The target is an HPt domain-containing protein from Cyanophyceae.

Target sequence: MSQDQEWLVRLQFLEEAQEYLSTMESELLGLSSKGVTQEGYNSILRAAHSIKGGSALMGFAELSQVAHRLEDFFKVLRAGSSS

Starting nanobody binder, numbered sequentially: QVQLVESGGGLVQAGGSLRLSCAASGFTISDKVMYWYRQAPGKEREWVAAILTKLGIAEYADSVKGRFTISRDNAKNTVYLQMNSLKPEDTAVYYCYVKSGGNYWGQGTQVTVSA

A model of the two together, with the target as the first chain:
């Protein structure tokens, strides 16, 4: 893969990451208005996990660290809500 | 209508600093990834920095890491590029860019770094 194609793949990932963040925001707004479901937490965690893994692969360290912290935070919230 | 207007370019001595602005209209920047590119004479346009505006998370080309900082002000619908420790190699026209159903570029702002 040429150097130009490498940067295109990385920038495409940033566009995807922004979409994942938008999905997480929508789920969080739903949680605040309707309360918490396991499906809502699972959706948020899948998005955070995808951002974390893809960012690490693409060399986007700050984004990966933020996604990791989000993943940890919502794992705790999900575990606390499963009683 | 999507429009991007860059400003803040100029002539500066090596080691100096400049702050570029990109005022956006026709869309809300908090919904997008916002980018800075640059093009030096006789070279291809190259990516410089990106910001995921929702959380303010920034990514940089290796050549500018530690010297440039991209930021945004969602209330002003504006993206910034703080350029420190400027080198003659940073001489270029700097462009703001967004992908929003299409590819939209500003007109660019000239940055010239003298030795």
């Amino acid at each position: 893969m040429s150097q130009d194609q490498e940067w295109l793949v990385r920038l495409q990932f940033l566009e995807e990451a922004q979409e994942y963040l938008s999905t997480m925001e929508s789920e969080l707004l739903g949680l605040s208005s309707k309360g918490v479901t396991q499906e809502g937490y699972n959706s948020i965690l899948r998005a955070a996990h995808s951002i974390k893994g893809g960012s690490a692969l693409m060399g986007f360290a700050e984004l990966s660290q933020v996604a990791h912290r989000l993943e940890d935070f919502f794992k705790v919230l999900r575990a606390g809500s499963s009683s | 209508q999507v429009q991007l207007v860059e400003s803040g370019g100029g002539l500066v001595q090596a080691g100096g600093s400049l702050r570029l602005s990109c005022a956006a209209s026709g869309f809300t920047i908090s919904d997008k990834v916002m980018y800075w590119y640059r093009q030096a004479p006789g070279k291809e346009r190259e990516w410089v920095a990106a910001i995921l505006t929702k959380l303010g998370i920034a990514e940089y080309a290796d050549s500018v890491k530690g010297r440039f900082t991209i930021s945004r002000d969602n209330a002003k619908n504006t993206v910034y590029l703080q350029m420190n420790s400027l080198k003659p190699e940073d001489t270029a026209v700097y462009y703001c860019y967004v992908k929003s159903g299409g590819n939209y570029w500003g007109q660019g702002t000239q940055v010239t770094v003298s030795a």

All structures and binding outcomes here are computed, not measured.

Binder Y35 rests against target L11 and hydrogen-bonds to E15, while binder L52 touches target A17 and L63. After Y35R/L52F, does the binder bind more or less avidly?

Result: Far less avidly, by prediction, with no reliable docking. A charge beside a leucine or an oversized ring could be responsible.

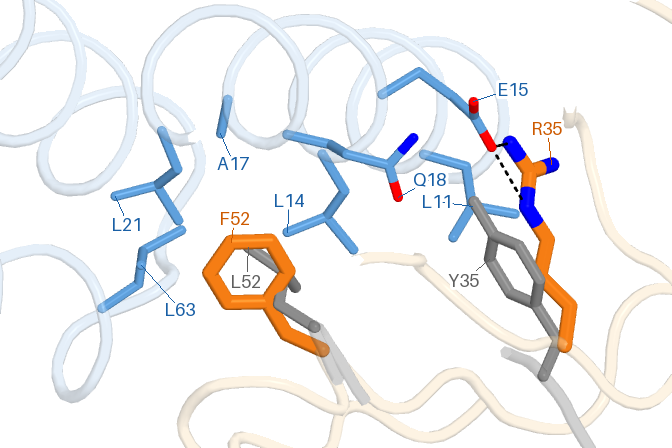
Y35R/L52F near target L11, E15, A17 and L63, with old side chains gray, new ones orange and target residues blue. Only one of the repeated predictions is pictured each time, with dashes for its possible hydrogen bonds; the text goes by what most predictions agree on, which may be fewer bonds.

Binder V33 meets target L14, E15 and Q18, and binder I57 meets target E62, L63 and V66. Weaker or stronger: the binder with V33L/Y35F/I57V, which also removes Y35's hydroxyl?

Result: Much weaker, as modelled. The complex is uncertain, though each replacement is chemically mild.

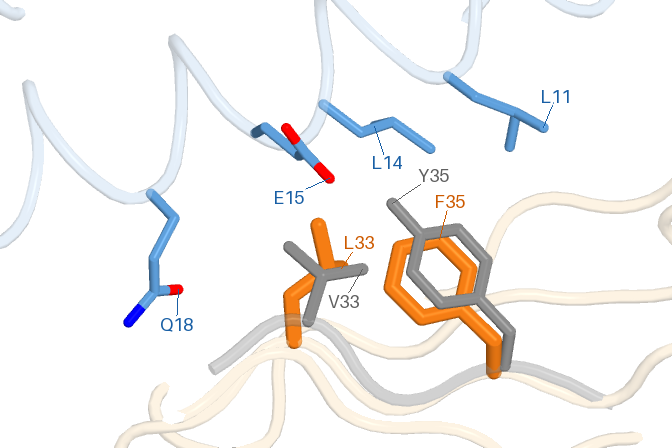
V33L and Y35F beside target L11, L14, E15 and Q18.

Binder A50 only grazes target L14. Could A50L give a tighter hold?

Result: No, a looser hold is predicted, without a dependable pose. Leucine may fit poorly among these particular neighbours.

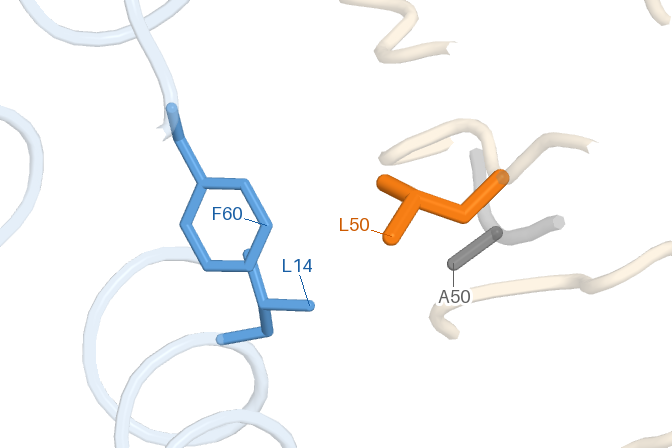
A50L with target L14 and F60.

Binder T53 brushes target Q18, while Y35 and I57 reach target L11 and L63, respectively. Tighter or looser binding after Y35F/T53S/I57S?

Result: Far looser, by computation, with no clear placement. Serine may sacrifice hydrophobic packing at binder position 57, but that replacement is not tested alone.

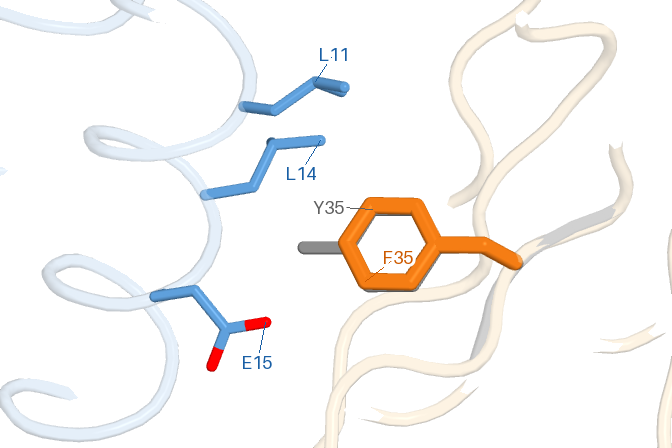
Y35F overlaid on the earlier pose, near target L11, L14 and E15.

Binder K54 forms a salt bridge with target E25. After K54H, is binding more or less avid?

Result: Apparently neither; predicted binding looks unchanged. Histidine hydrogen-bonds to target E25 and touches S22, perhaps compensating for the lost charge pair.

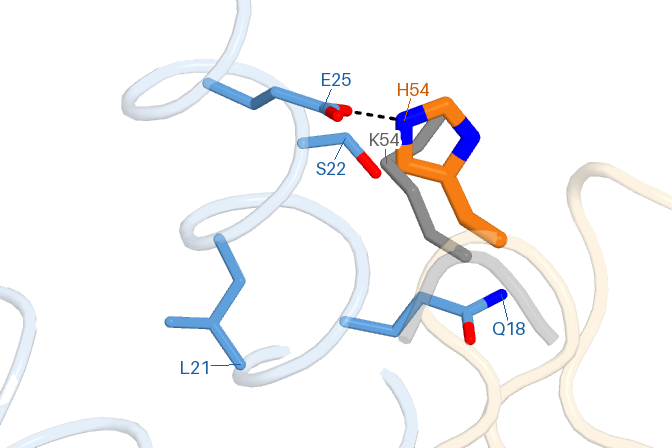
K54H near target S22 and E25.

Binder I57 lies against target E62, L63 and V66. Weaker or stronger with I57L?

Result: Neither, as modelled. Leucine loses target V66 but keeps E62 and L63, which seems sufficient.

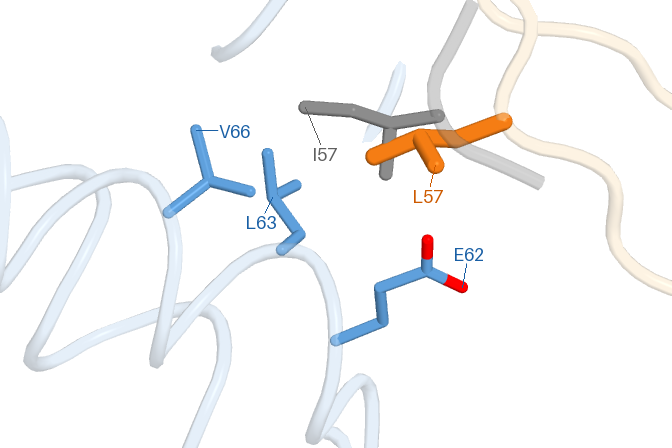
I57L with target E62, L63 and V66.

Binder L55 touches target L21, and binder Y35 hydrogen-bonds to target E15. Could Y35F/L55V tighten the hold?

Result: No, the predicted hold stays similar. F35 meets target W7, L11 and L14, and V55 still reaches L21. Backbone hydrogen bonds to target Q18 may offset losing the E15 bond and the E25 salt bridge.

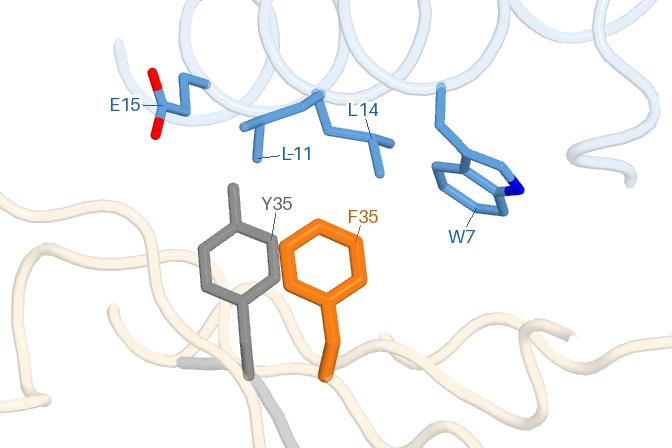
Y35F among target W7, L11, L14 and E15.

Binder L52 contacts target A17 and L63; binder L55 and E59 contact target L21 and F60, respectively. Tighter or looser after L52I/L55Y/E59D?

Result: Much looser, by prediction. Without a trustworthy structure, contacts cannot say why.

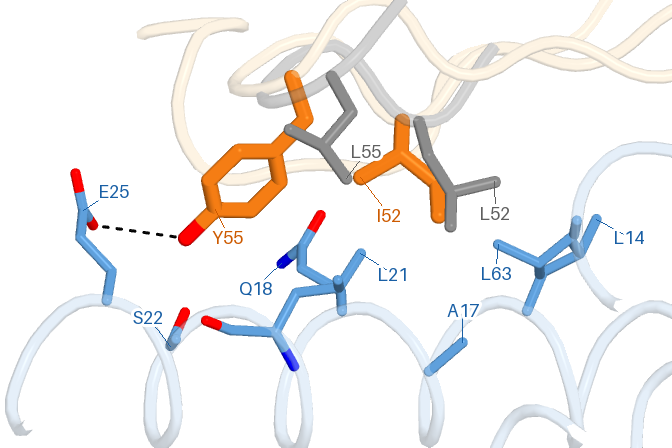
L52I and L55Y near target A17, L21 and L63.

After L52M alone, replacing the leucine beside target A17 and L63, is binding more or less avid?

Result: Apparently neither, as computed. Methionine reaches target L14, A17, Q18 and L21, and binder E59 forms a salt bridge with target R10. Binder I57 loses target E62 and V66, so gains and losses may cancel. The starting design remains the template, the best so far.

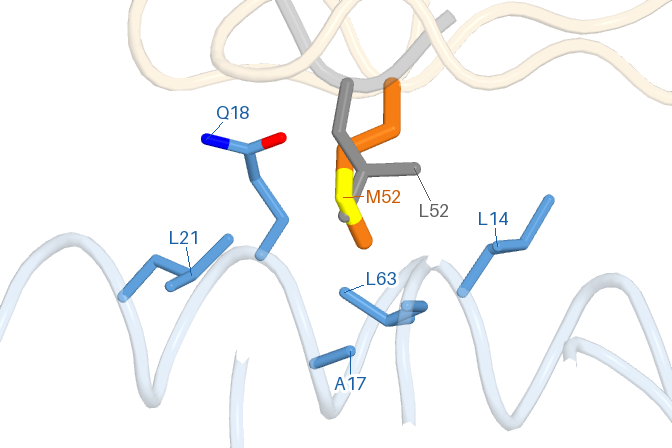
L52M among target L14, A17, Q18 and L21.

Binder Y35 still engages target L11 and E15. Weaker or stronger with Y35I?

Result: Stronger, by prediction, and this variant becomes the template. Isoleucine scarcely reaches target L11 and cannot hydrogen-bond to E15, while binder E59 gains contact with target E62. Local contacts do not explain the gain; a smaller side chain may let the binder settle differently.

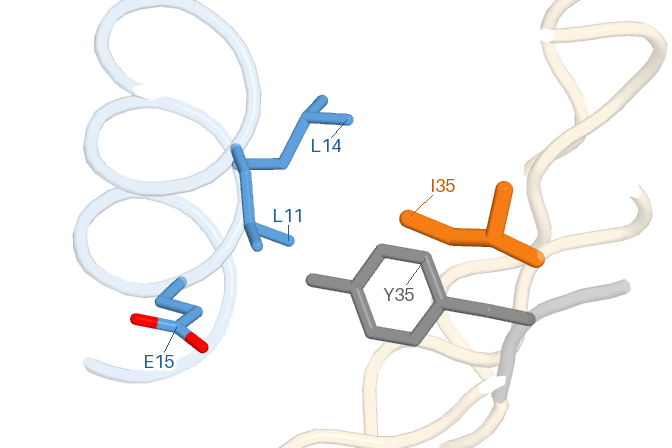
Y35I beside target L11, L14 and E15.

Binder L52 now touches target L14, Q18 and L63, binder E59 hydrogen-bonds to the backbone of target E62 and L63, and binder K99 skims target E15. Could L52V/E59K/K99E tighten the hold?

Result: No, a far looser hold is predicted, with uncertain docking. Lysine cannot accept hydrogen bonds as glutamate does, which is one possible cause.

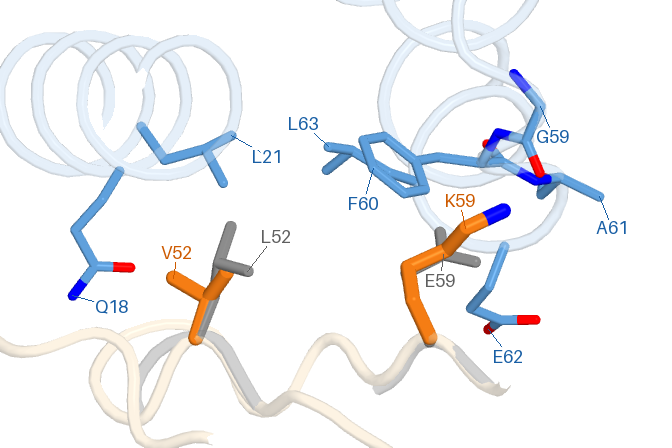
E59K and L52V overlaid on the earlier pose, near target Q18, F60, E62 and L63.

Binder A50 is just within reach of target L14, and binder L55 leans on target L21. Tighter or looser after A50L/L55F?

Result: Tighter, as modelled, and both replacements join the template. L50 contacts target W7, L14 and F60, F55 covers target Q18, L21 and S22, and binder K99 gains a salt bridge to target E15. Added hydrophobic burial probably helps. Since A50L alone hurt the starting design, its effect may depend on I35 or F55, or F55 may outweigh it.

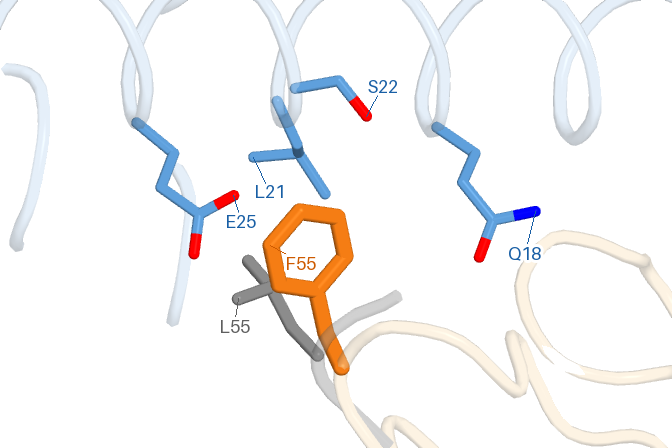
L55F beside target Q18, L21 and S22.

Binder L52, T53 and F55 all border target Q18, with L52 also against target L63 and F55 against L21 and S22. After L52G/T53A/F55Y, is binding more or less avid?

Result: Far less avid, by computation, and no convincing complex emerges. Glycine plausibly leaves a cavity, though the other replacements may contribute.

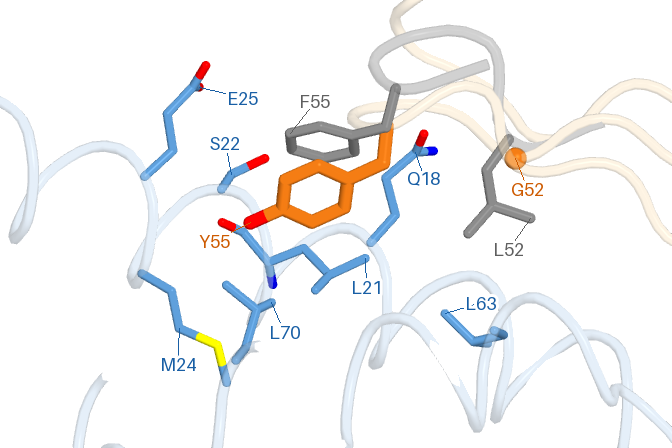
F55Y and L52G overlaid on the earlier pose, near target Q18, L21 and L63.

Binder K54 hydrogen-bonds with target Q18 and S22 and pairs with E25; binder S30 and N103 have no lasting target contact. Weaker or stronger with S30R/K54T/N103E?

Result: Much stronger, by prediction, and all three enter the template. T54 hydrogen-bonds to target Q18 and S22 and nestles against L21 and E25, while binder F55 reaches target L70. Compact threonine may seat the loop better. Binder R30 and E103 form no persistent contacts, but their contribution cannot be excluded.

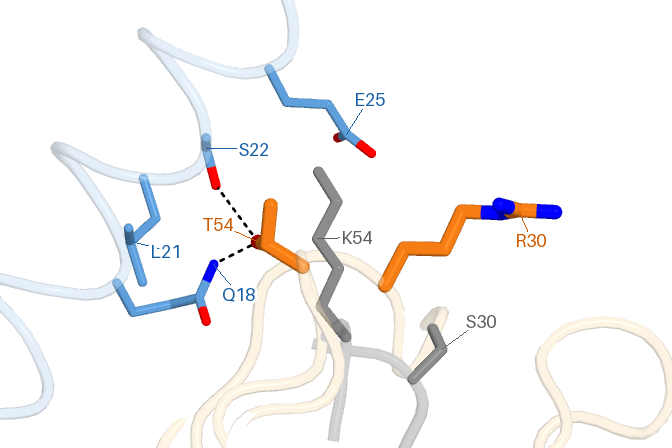
K54T and S30R with target Q18, L21, S22 and E25.

Binder F55 now rests on target L21, E25 and L70. Could F55V tighten the hold?

Result: No, the modelled hold is far looser. Valine keeps only target L21, which binder L52 and T54 both lose. Valine was tolerated earlier alongside Y35F, so this template seems to rely on the ring's longer reach.

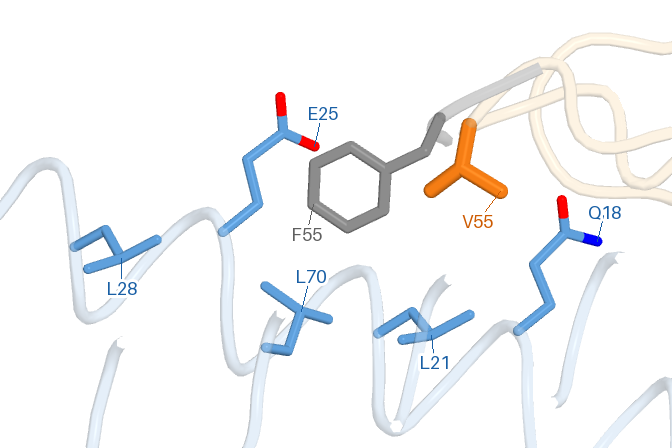
F55V near target L21, E25 and L70.

Binder E59 hydrogen-bonds to the backbone of target A61, E62 and L63, while binder F55 adjoins target L21 and L70. Tighter or looser after F55Y/E59I?

Result: Far looser, as computed. Y55 hydrogen-bonds to target E25 but loses L70, and I59 keeps only target F60. Either the lost packing or the lost backbone bonds could matter.

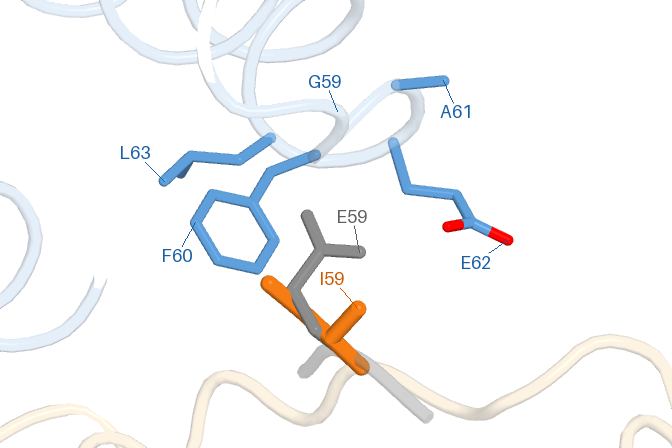
E59I beside target F60, A61, E62 and L63.

Binder V33 and L50 share target L14, and V33 also touches target E15 and Q18. After V33W/L50F, is binding more or less avid?

Result: Much less avid, by prediction, with no settled pose. Two large rings probably crowd this patch.

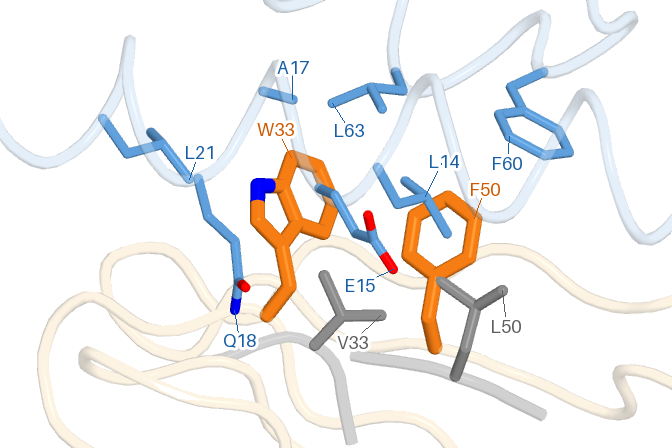
V33W/L50F around target L14, E15, Q18 and F60.

Besides bonding to the backbone, binder E59 lies against target F60 and E62. Weaker or stronger with E59Y?

Result: Weaker, as modelled. Tyrosine touches target F60 and bonds to the backbone of F60 and L63, but loses A61 and E62. A carboxylate probably suits the exposed amides at the start of this helix better.

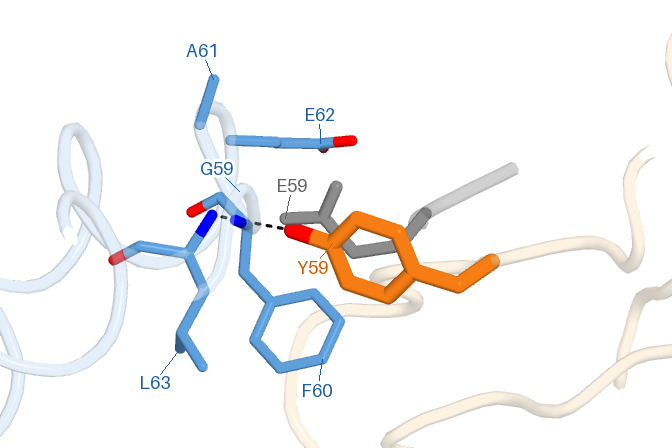
E59Y beside target F60, A61, E62 and L63.

Binder V33 and L50 flank target L14, and binder T53 makes a backbone hydrogen bond with target Q18. Could V33F/L50Y/T53N tighten the hold?

Result: No, a far looser hold is predicted. Both rings touch target L14, but F33 loses target Q18 and N53 hardly reaches it. The added bulk may displace the binder from Q18.

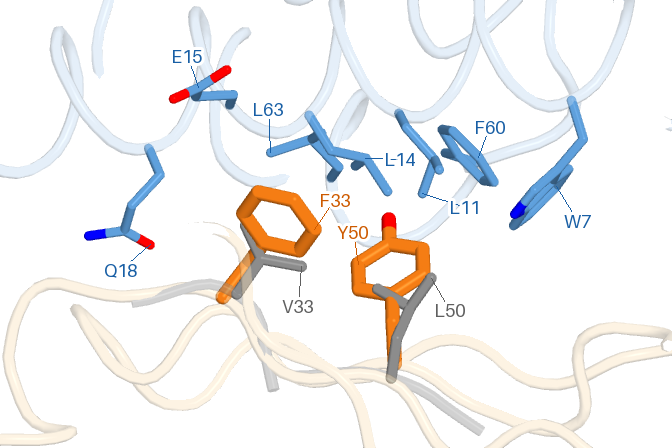
V33F and L50Y near target L14, E15, Q18 and F60.

The best design overall carries S30R/Y35I/A50L/K54T/L55F/N103E and is predicted to bind far better than the start: QVQLVESGGGLVQAGGSLRLSCAASGFTIRDKVMIWYRQAPGKEREWVALILTTFGIAEYADSVKGRFTISRDNAKNTVYLQMNSLKPEDTAVYYCYVKSGGEYWGQGTQVTVSA

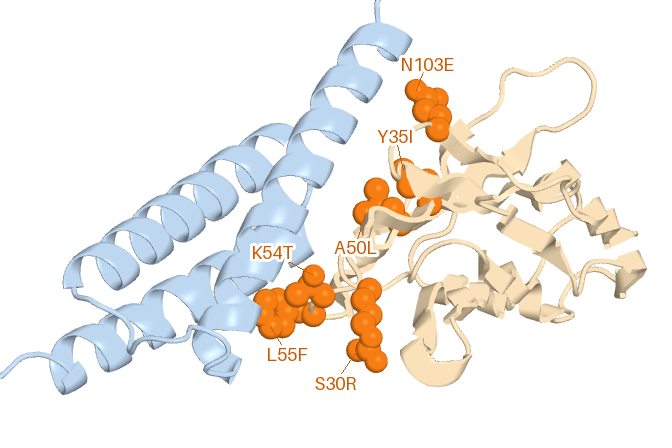
The final complex, with the target pale blue, the binder pale orange and side chains that differ from the start as orange spheres.

The predictions favor a binder that covers the target's hydrophobic helical surface and anchors it with hydrogen bonds, mostly from CDR2. Medium aliphatic side chains suit binder positions 33, 50, 52 and 57, facing target L14, L21, L63 and V66; methionine at 52 and leucine at 57 are tolerated in the starting design. Binder position 35 does better with isoleucine than tyrosine, and 55 with a phenylalanine that reaches target L21 and L70. The favored polar anchors are glutamate at 59, against the backbone of target A61 to L63, and probably threonine at 54, beside target Q18 and S22.

The predictions argue against shrinking binder F55, giving up the carboxylate at 59, or placing aromatic rings at both 33 and 50. Variants that change 52 along with other positions also fare badly, though the cause is not isolated.